User: What is the target?

Advisor: It is Ycf54 from Bangiopsis subsimplex, and the site is a mostly helical surface with charged and aromatic side chains.

User: The target sequence is: MFMKMYYILASKQFLLQEEPVEEILRERLNYYKDNNLSIDFWLVQNLNLLQTPELLQSAYNLVKDPAIIISTNIHFIDWLKLRLQYVKTGSLNSVDPSILKELNSK

The starting nanobody is: QVQLVESGGGLVQPRGSLRLSCAASGFTFSRYGMSWYRQAPGKEREMVSTISSDGSRPNYSDSVKGRFTISRDNAKNTVYLHMNSLKPEDTAVYYCNADITRDEPWGQGTQVTVSS

A model of the two together, with the target as the first chain:
Amino acid sequence: MFMKMYYILASKQFLLQEEPVEEILRERLNYYKDNNLSIDFWLVQNLNLLQTPELLQSAYNLVKDPAIIISTNIHFIDWLKLRLQYVKTGSLNSVDPSILKELNSK
Amino acid sequence: QVQLVESGGGLVQPRGSLRLSCAASGFTFSRYGMSWYRQAPGKEREMVSTISSDGSRPNYSDSVKGRFTISRDNAKNTVYLHMNSLKPEDTAVYYCNADITRDEPWGQGTQVTVSS
Repeated sequence: MFMKMYYILASKQFLLQEEPVEEILRERLNYYKDNNLSIDFWLVQNLNLLQTPELLQSAYNLVKDPAIIISTNIHFIDWLKLRLQYVKTGSLNSVDPSILKELNSK
Repeated sequence: QVQLVESGGGLVQPRGSLRLSCAASGFTFSRYGMSWYRQAPGKEREMVSTISSDGSRPNYSDSVKGRFTISRDNAKNTVYLHMNSLKPEDTAVYYCNADITRDEPWGQGTQVTVSS
């Protein structure tokens, strides 16, 4: 039983320092809480948590010190690509749902 | 429910000016950043300009920097895009969006046409 997830990829410097990503994610989280929506997006700084070797290899080859924003919601990831510009996008077709437990524990 | 209504588009000559407006409702407008996007026929939608929730940090794509100005009025729940020195390549449908966008559809947009 596996699920599909979508992501944007960029350096930690871009996502944490140069762009207002903290502000965007905080605003979206507040909106979700105000409307009783289940969290479906995560900022992942330790990519080993995803246990996806092809993503790990490509991320470190393309981006120095990478991080990702990952979601089950393709529309959110498509919107992030428009909003942030200059990020790479992709998908993971076979993610074990157990990873959501690890992502949500934070 | 979030609603965003774009207006102010029209037909304009090159080097002309136009002001777009976006009326927002269904959320606490002043808590969220706002952005303008555009989509020309046969092209992908692209970001044009962004503005922080308090209006203090505007940003622009390279293609419009120096020509367009974004602003917001939190008392009126409205974001604006002042477009100056318009070029035919600015012809597109323009959309506003809040930084809380999820699965909800884009609005109808407002058509800007710059004659050649």

How do they meet?

Advisor: The binder spans target Glu23, Glu27, Arg28 and Tyr31 in one stretch, and target Trp79, Leu82 and Arg83 in another. All structures and binding outcomes here are computed, not measured. Numbering is sequential along each chain, not an antibody scheme, and mutations are always the binder's.

User: Binder Ser35 hydrogen-bonds to target Arg83, and binder Arg57 salt-bridges target Glu23. Could you say whether p.Ser35His with p.Arg57Lys is favourable?

Advisor: No, it is predicted to be very unfavourable. No reliable pose emerges; histidine may be too bulky beside target Arg83.

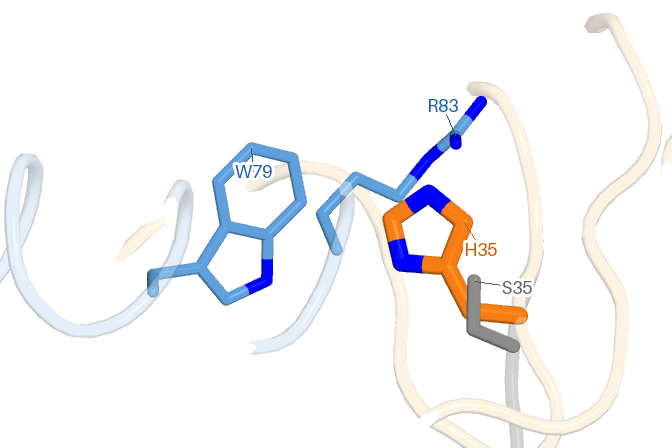
Here p.Ser35His appears with target Trp79 and Arg83, the old side chain gray, the new orange and the target's blue. Here and below, any dashes link polar atoms that lie close in one sampled model; some don't hold up in repeat predictions, and the text doesn't count them.

User: Binder Tyr32 rests against target Glu27 and Tyr31. True or false: p.Tyr32Trp with p.Ser35Arg, replacing that same serine, strengthens binding.

Advisor: False; predicted binding gets much weaker. The placement is uncertain, but the new arginine might repel target Arg83.

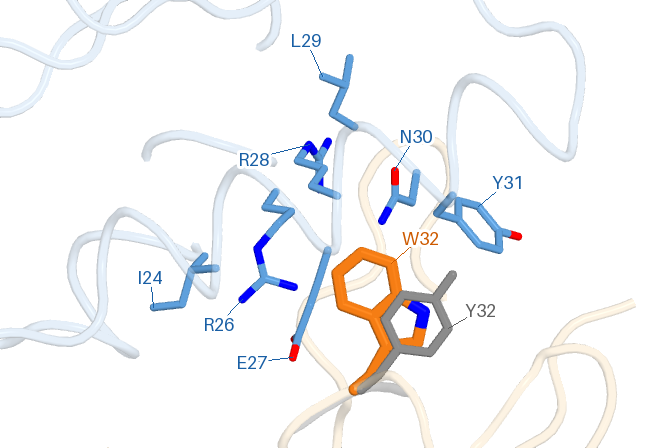
The earlier pose carries p.Tyr32Trp near target Glu27 and Tyr31.

User: In CDR3, binder Asp99 salt-bridges target Arg83, and binder Ile100 touches target Tyr31. What's the effect of p.Asp99Leu with p.Ile100Thr?

Advisor: Strongly negative, as modelled. New contacts cannot be trusted, though losing the charge pair is a plausible cause.

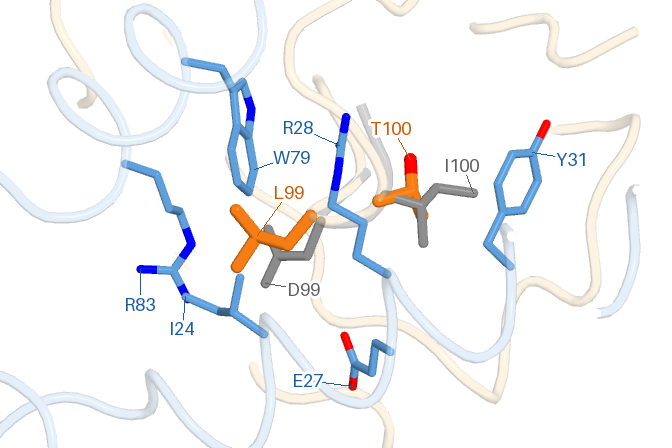
The earlier pose carries p.Asp99Leu and p.Ile100Thr near target Tyr31 and Arg83.

User: Binder Thr101 has a backbone hydrogen bond to target Arg28. Does p.Thr101Phe, with p.Ile100Val next door, strengthen binding?

Advisor: No, predicted binding gets weaker, and the start remains the running best. Without a dependable pose, the cause is unclear.

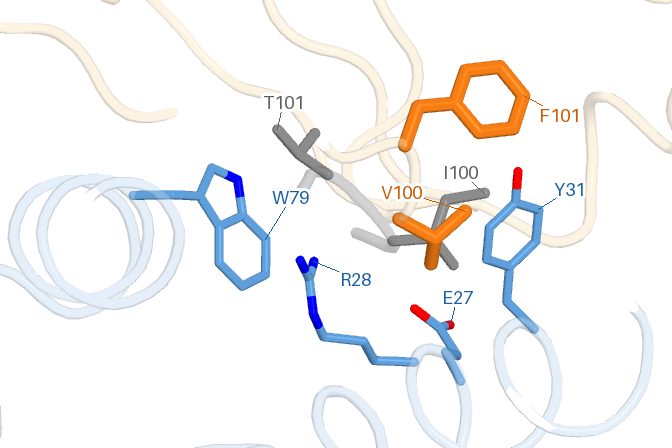
Mutations p.Ile100Val and p.Thr101Phe appear with target Arg28 and Tyr31.

User: Binder Arg102 lies against target Tyr32 and near target Arg28. Is p.Arg102Pro favourable alongside p.Ile100Gly, which removes a side chain touching target Tyr31?

Advisor: Yes, highly favourable in the prediction, and this mutant becomes the running best. Binder Pro102 and Thr101 settle against target Tyr31, binder Gly100 only grazes the surface, and binder Glu104 gains a salt bridge to target Arg28. Relieving repulsion and reshaping the loop may both help.

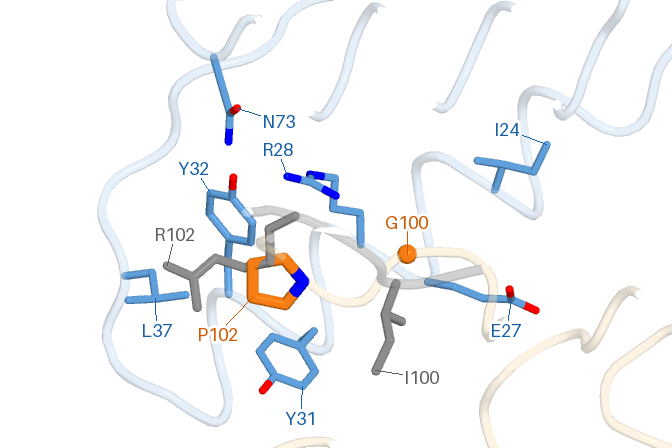
Mutations p.Arg102Pro and p.Ile100Gly appear with target Arg28, Tyr31 and Tyr32.

User: Binder Glu104 also touches target His75, Phe76 and Trp79, while binder Arg57 pairs with target Glu23. True or false: p.Arg57His with p.Glu104Phe strengthens binding.

Advisor: False; computed binding gets weaker. Binder His57 finds no lasting partner, and binder Phe104 moves to target Tyr31, which probably cannot repay the lost salt bridges.

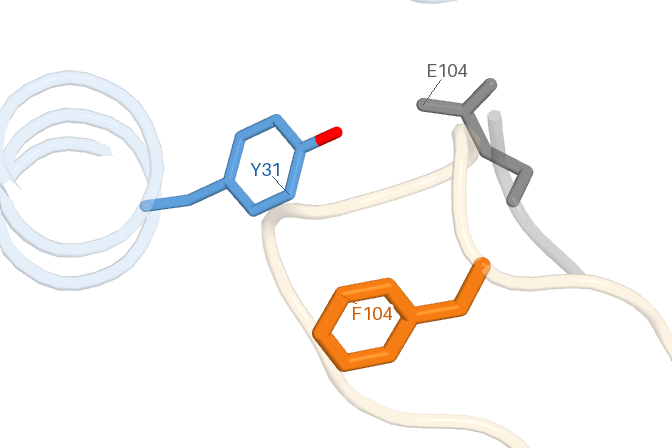
Mutation p.Glu104Phe appears with target Tyr31, the old binder overlaid on the new pose.

User: Binder Tyr32 now hydrogen-bonds to the backbone of target Tyr31, which binder Gly100 brushes. What's the effect of p.Tyr32Ser with p.Gly100Asn?

Advisor: Neutral, as predicted, so neither is kept. Binder Ser32 scarcely reaches target Glu27, while binder Asn100 lies against target Glu27 and Tyr31, perhaps compensating for the missing ring.

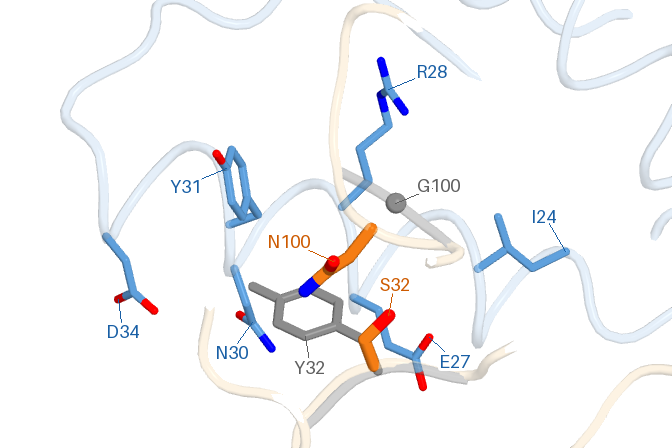
Mutations p.Gly100Asn and p.Tyr32Ser appear with target Glu27 and Tyr31.

User: Binder Thr50, in CDR2, touches target Arg83. Does p.Thr50Ser, with p.Gly100Arg at the lightly touching glycine, strengthen binding?

Advisor: No, predicted binding gets far weaker. Binder Ser50 hydrogen-bonds to target Arg83 and binder Arg100 meets target Tyr31, but hydrogen bonds to target Tyr31 and Trp79 disappear. A long cation may sit poorly near target Arg28.

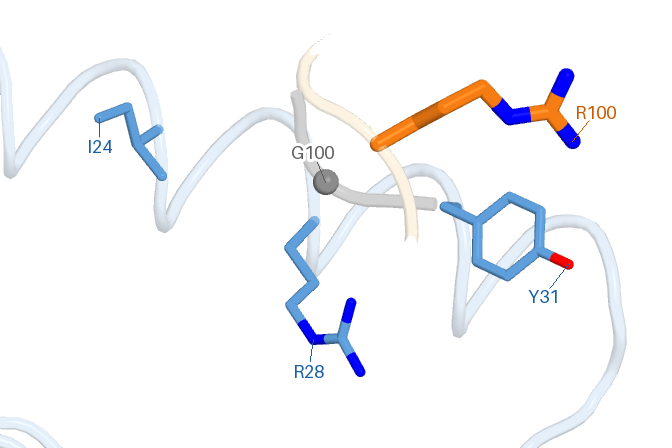
Mutation p.Gly100Arg appears with target Ile24, Arg28 and Tyr31.

User: Binder Ser35 still bonds to target Arg83, and binder Gly100 skims target Ile24 and Trp79. Is p.Ser35His with p.Gly100Asp favourable?

Advisor: No, it is modelled as very unfavourable. No convincing arrangement forms; histidine may crowd the interface, or aspartate may be costly to bury.

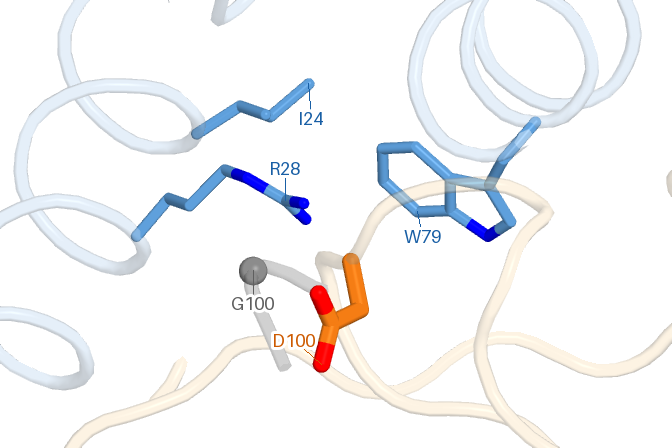
The earlier pose carries p.Gly100Asp near target Ile24, Arg28 and Trp79.

User: Binder Tyr32 holds target Tyr31, and binder Glu104 holds target Arg28. True or false: p.Tyr32Thr with p.Glu104Pro strengthens binding.

Advisor: False; expected binding gets weaker. Binder Thr32 just grazes target Glu27, and binder Pro104 has no stable contact. Losing the ring and the salt bridge together probably hurts.

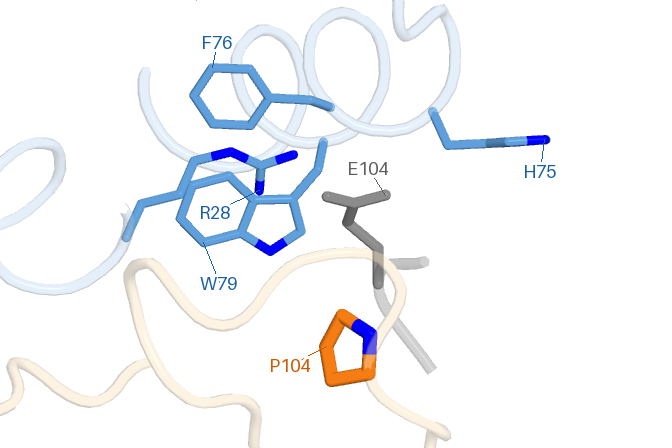
Mutation p.Glu104Pro appears with target Arg28, His75, Phe76 and Trp79.

User: Binder Gly100 and Thr101 lie by target Arg28 and Tyr31. What's the effect of p.Gly100Ala with p.Thr101Ile?

Advisor: Neutral in the prediction, so the running best stands. Binder Ala100 nestles against target Ile24, Glu27 and Arg28, and binder Ile101 touches target Tyr31. Losses elsewhere, including packing against target Phe76, may cancel the gain.

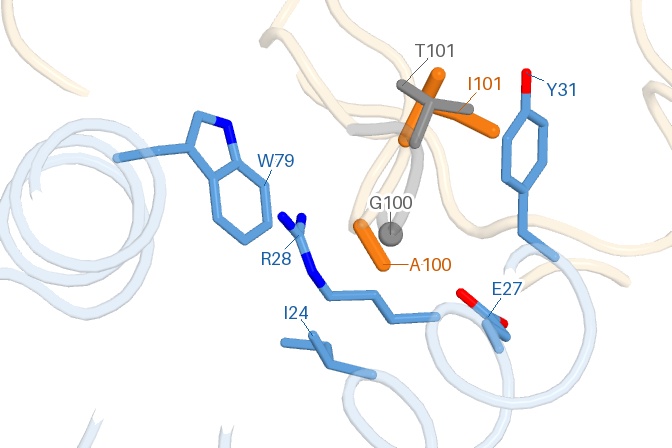
Mutations p.Gly100Ala and p.Thr101Ile appear with target Ile24, Arg28 and Tyr31.

User: Binder Asp99 and Glu104 pair with target Arg83 and Arg28, respectively. Does p.Asp99Asn with p.Glu104Ile strengthen binding?

Advisor: No, modelled binding gets much weaker. The pose is unreliable, plausibly because both target arginines lose their acidic partners.

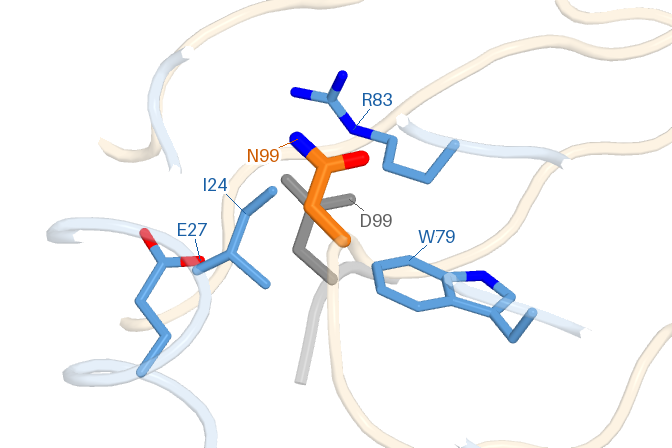
The earlier pose carries p.Asp99Asn near target Glu27, Trp79 and Arg83.

User: Binder Ala98 and Gly100 only brush target Trp79. Is p.Ala98Phe with p.Gly100Trp favourable?

Advisor: No, it is predicted to be strongly unfavourable. The binder has no clear placement. Light contact need not mean spare room, and these rings may not fit.

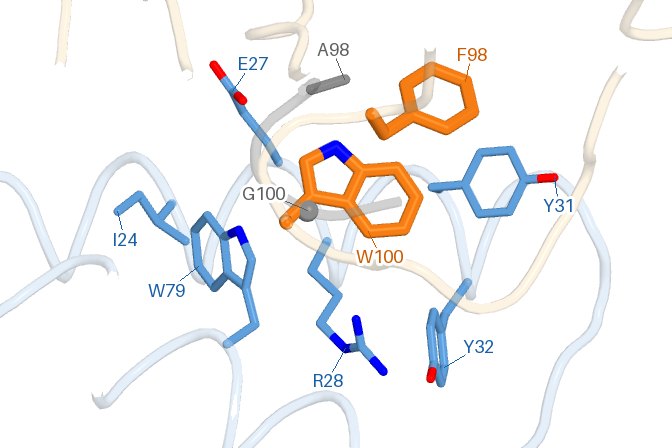
Mutations p.Gly100Trp and p.Ala98Phe appear with target Tyr31 and Trp79.

User: Binder Gly33 and Thr101 make backbone hydrogen bonds to target Glu27 and Arg28, respectively. True or false: p.Gly33Arg with p.Thr101Arg strengthens binding.

Advisor: False; computed binding gets far weaker. Binder Arg33 salt-bridges target Glu23 but approaches target Arg83, and binder Arg101 touches target Tyr31 while losing its backbone bond. Repulsion and lost contacts may outweigh the new pairing.

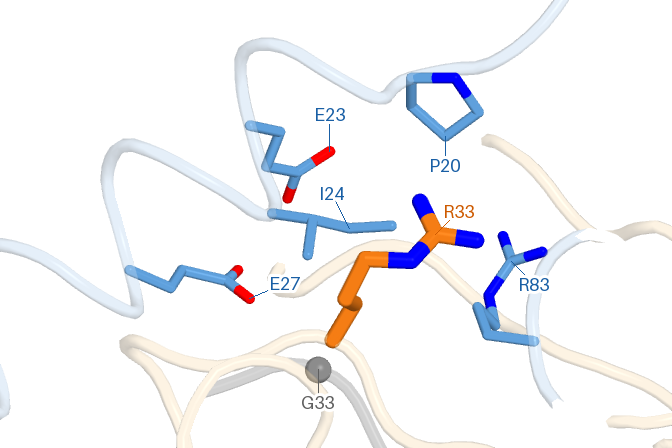
Mutation p.Gly33Arg appears with target Glu23, Glu27 and Arg83.

User: Binder Ser35 and Asn97 hydrogen-bond to target Arg83 and Trp79, respectively. What's the effect of p.Ser35Arg with p.Asn97Gln?

Advisor: Strongly negative, by prediction. No trustworthy pose appears. Arginine facing target Arg83 is again suspect, so this says little about the glutamine.

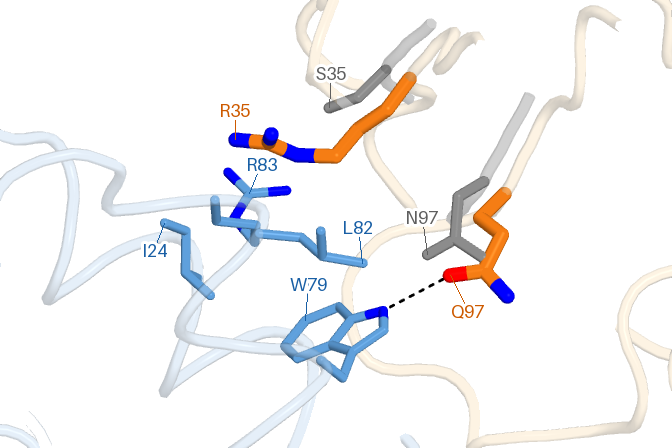
Mutations p.Ser35Arg and p.Asn97Gln appear with target Trp79 and Arg83.

User: Does p.Tyr32Phe with p.Asn97Trp, replacing hydrogen-bond partners of target Tyr31 and Trp79, strengthen binding?

Advisor: Yes, it strengthens predicted binding, and this mutant becomes the running best. Binder Trp97 lies against target Trp79, and binder Phe32 against target Glu27. The pose shifts: binder Arg31 trades its salt bridge with target Asp34 for a backbone bond to target Arg26, and binder Ser53 bonds to target Glu23. Aromatic packing may help, though neither mutation is tested alone.

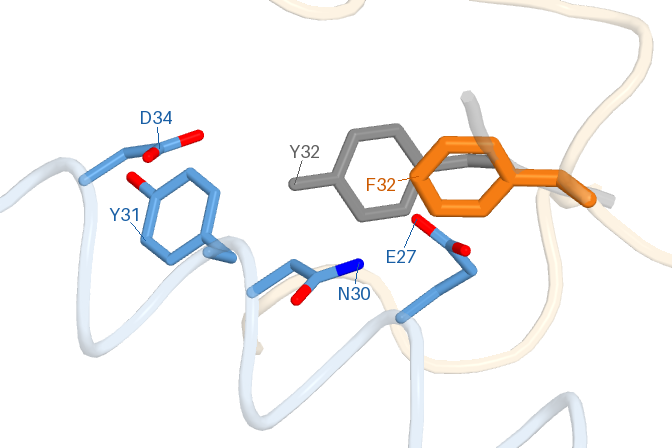
Mutation p.Tyr32Phe appears with target Glu27, Tyr31 and Asp34.

User: True or false: p.Phe32Tyr with p.Trp97Thr, changing those rings against target Glu27 and Trp79, strengthens binding.

Advisor: False; modelled binding gets weaker. Binder Tyr32 regains its bond to target Tyr31 and earlier contacts return, but binder Thr97 hardly reaches target Trp79. This fits a benefit from the larger ring without isolating it.

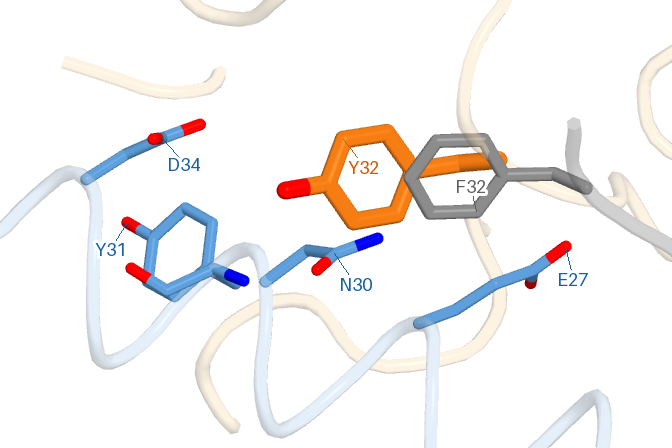
Mutation p.Phe32Tyr appears with target Glu27, Tyr31 and Asp34.

User: Binder Arg31 contacts target Arg26 and Glu27, while binder Ser35 now just skims target Arg83. What's the effect of p.Arg31Ser with p.Ser35Asn?

Advisor: Negative, as computed. Binder Ser31 grazes target Glu27, and binder Asn35 grazes target Trp79 and Arg83. CDR2 loses hydrogen bonds to target Gln17 and Glu23, which may explain the decline.

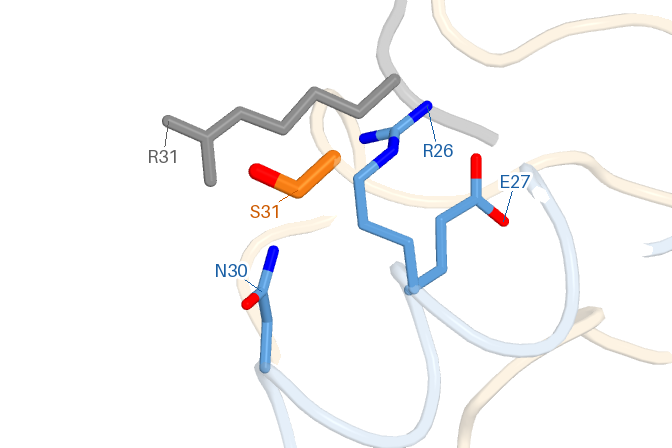
Mutation p.Arg31Ser appears with target Arg26, Glu27 and Asn30.

User: Which design is best overall?

Advisor: The mutant carrying p.Tyr32Phe, p.Asn97Trp, p.Ile100Gly and p.Arg102Pro has a confidently modelled interface and is predicted to bind far better than the start.

Its sequence is: QVQLVESGGGLVQPRGSLRLSCAASGFTFSRFGMSWYRQAPGKEREMVSTISSDGSRPNYSDSVKGRFTISRDNAKNTVYLHMNSLKPEDTAVYYCWADGTPDEPWGQGTQVTVSS

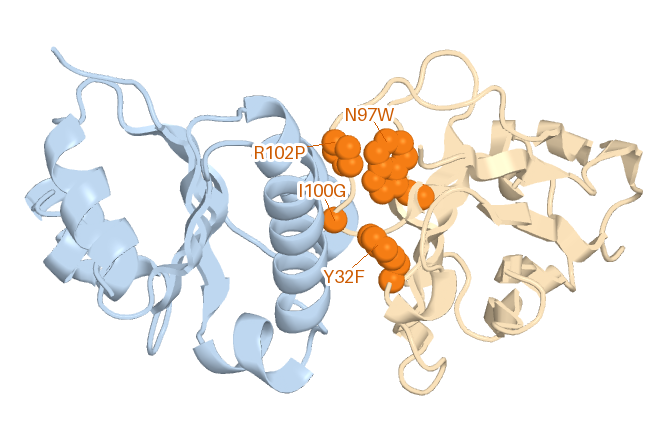
The whole complex shows the target pale blue and the binder pale orange, with changed side chains as orange spheres.

User: What does this target want from a binder?

Advisor: The predictions favour acids facing its arginines: in the best design, binder Asp99 pairs with target Arg83, and binder Asp103 with target Arg28. They favour binder Trp97 against target Trp79, binder Phe32 against target Glu27, and a small, uncharged binder residue 100 leading to Pro102 against target Tyr31. Binder Arg31, Ser53 and Arg57 supply hydrogen bonds, while framework Tyr37, Arg45 and Trp106 cover target Leu82.

Because the mutations come in pairs, individual preferences remain inferences. On the binder, the predictions argue against enlarging Ser35, removing the acids at 99 and 104, putting large rings at 98 and 100, and placing arginine at 33 or 100 to 102, near the target's own positive charges.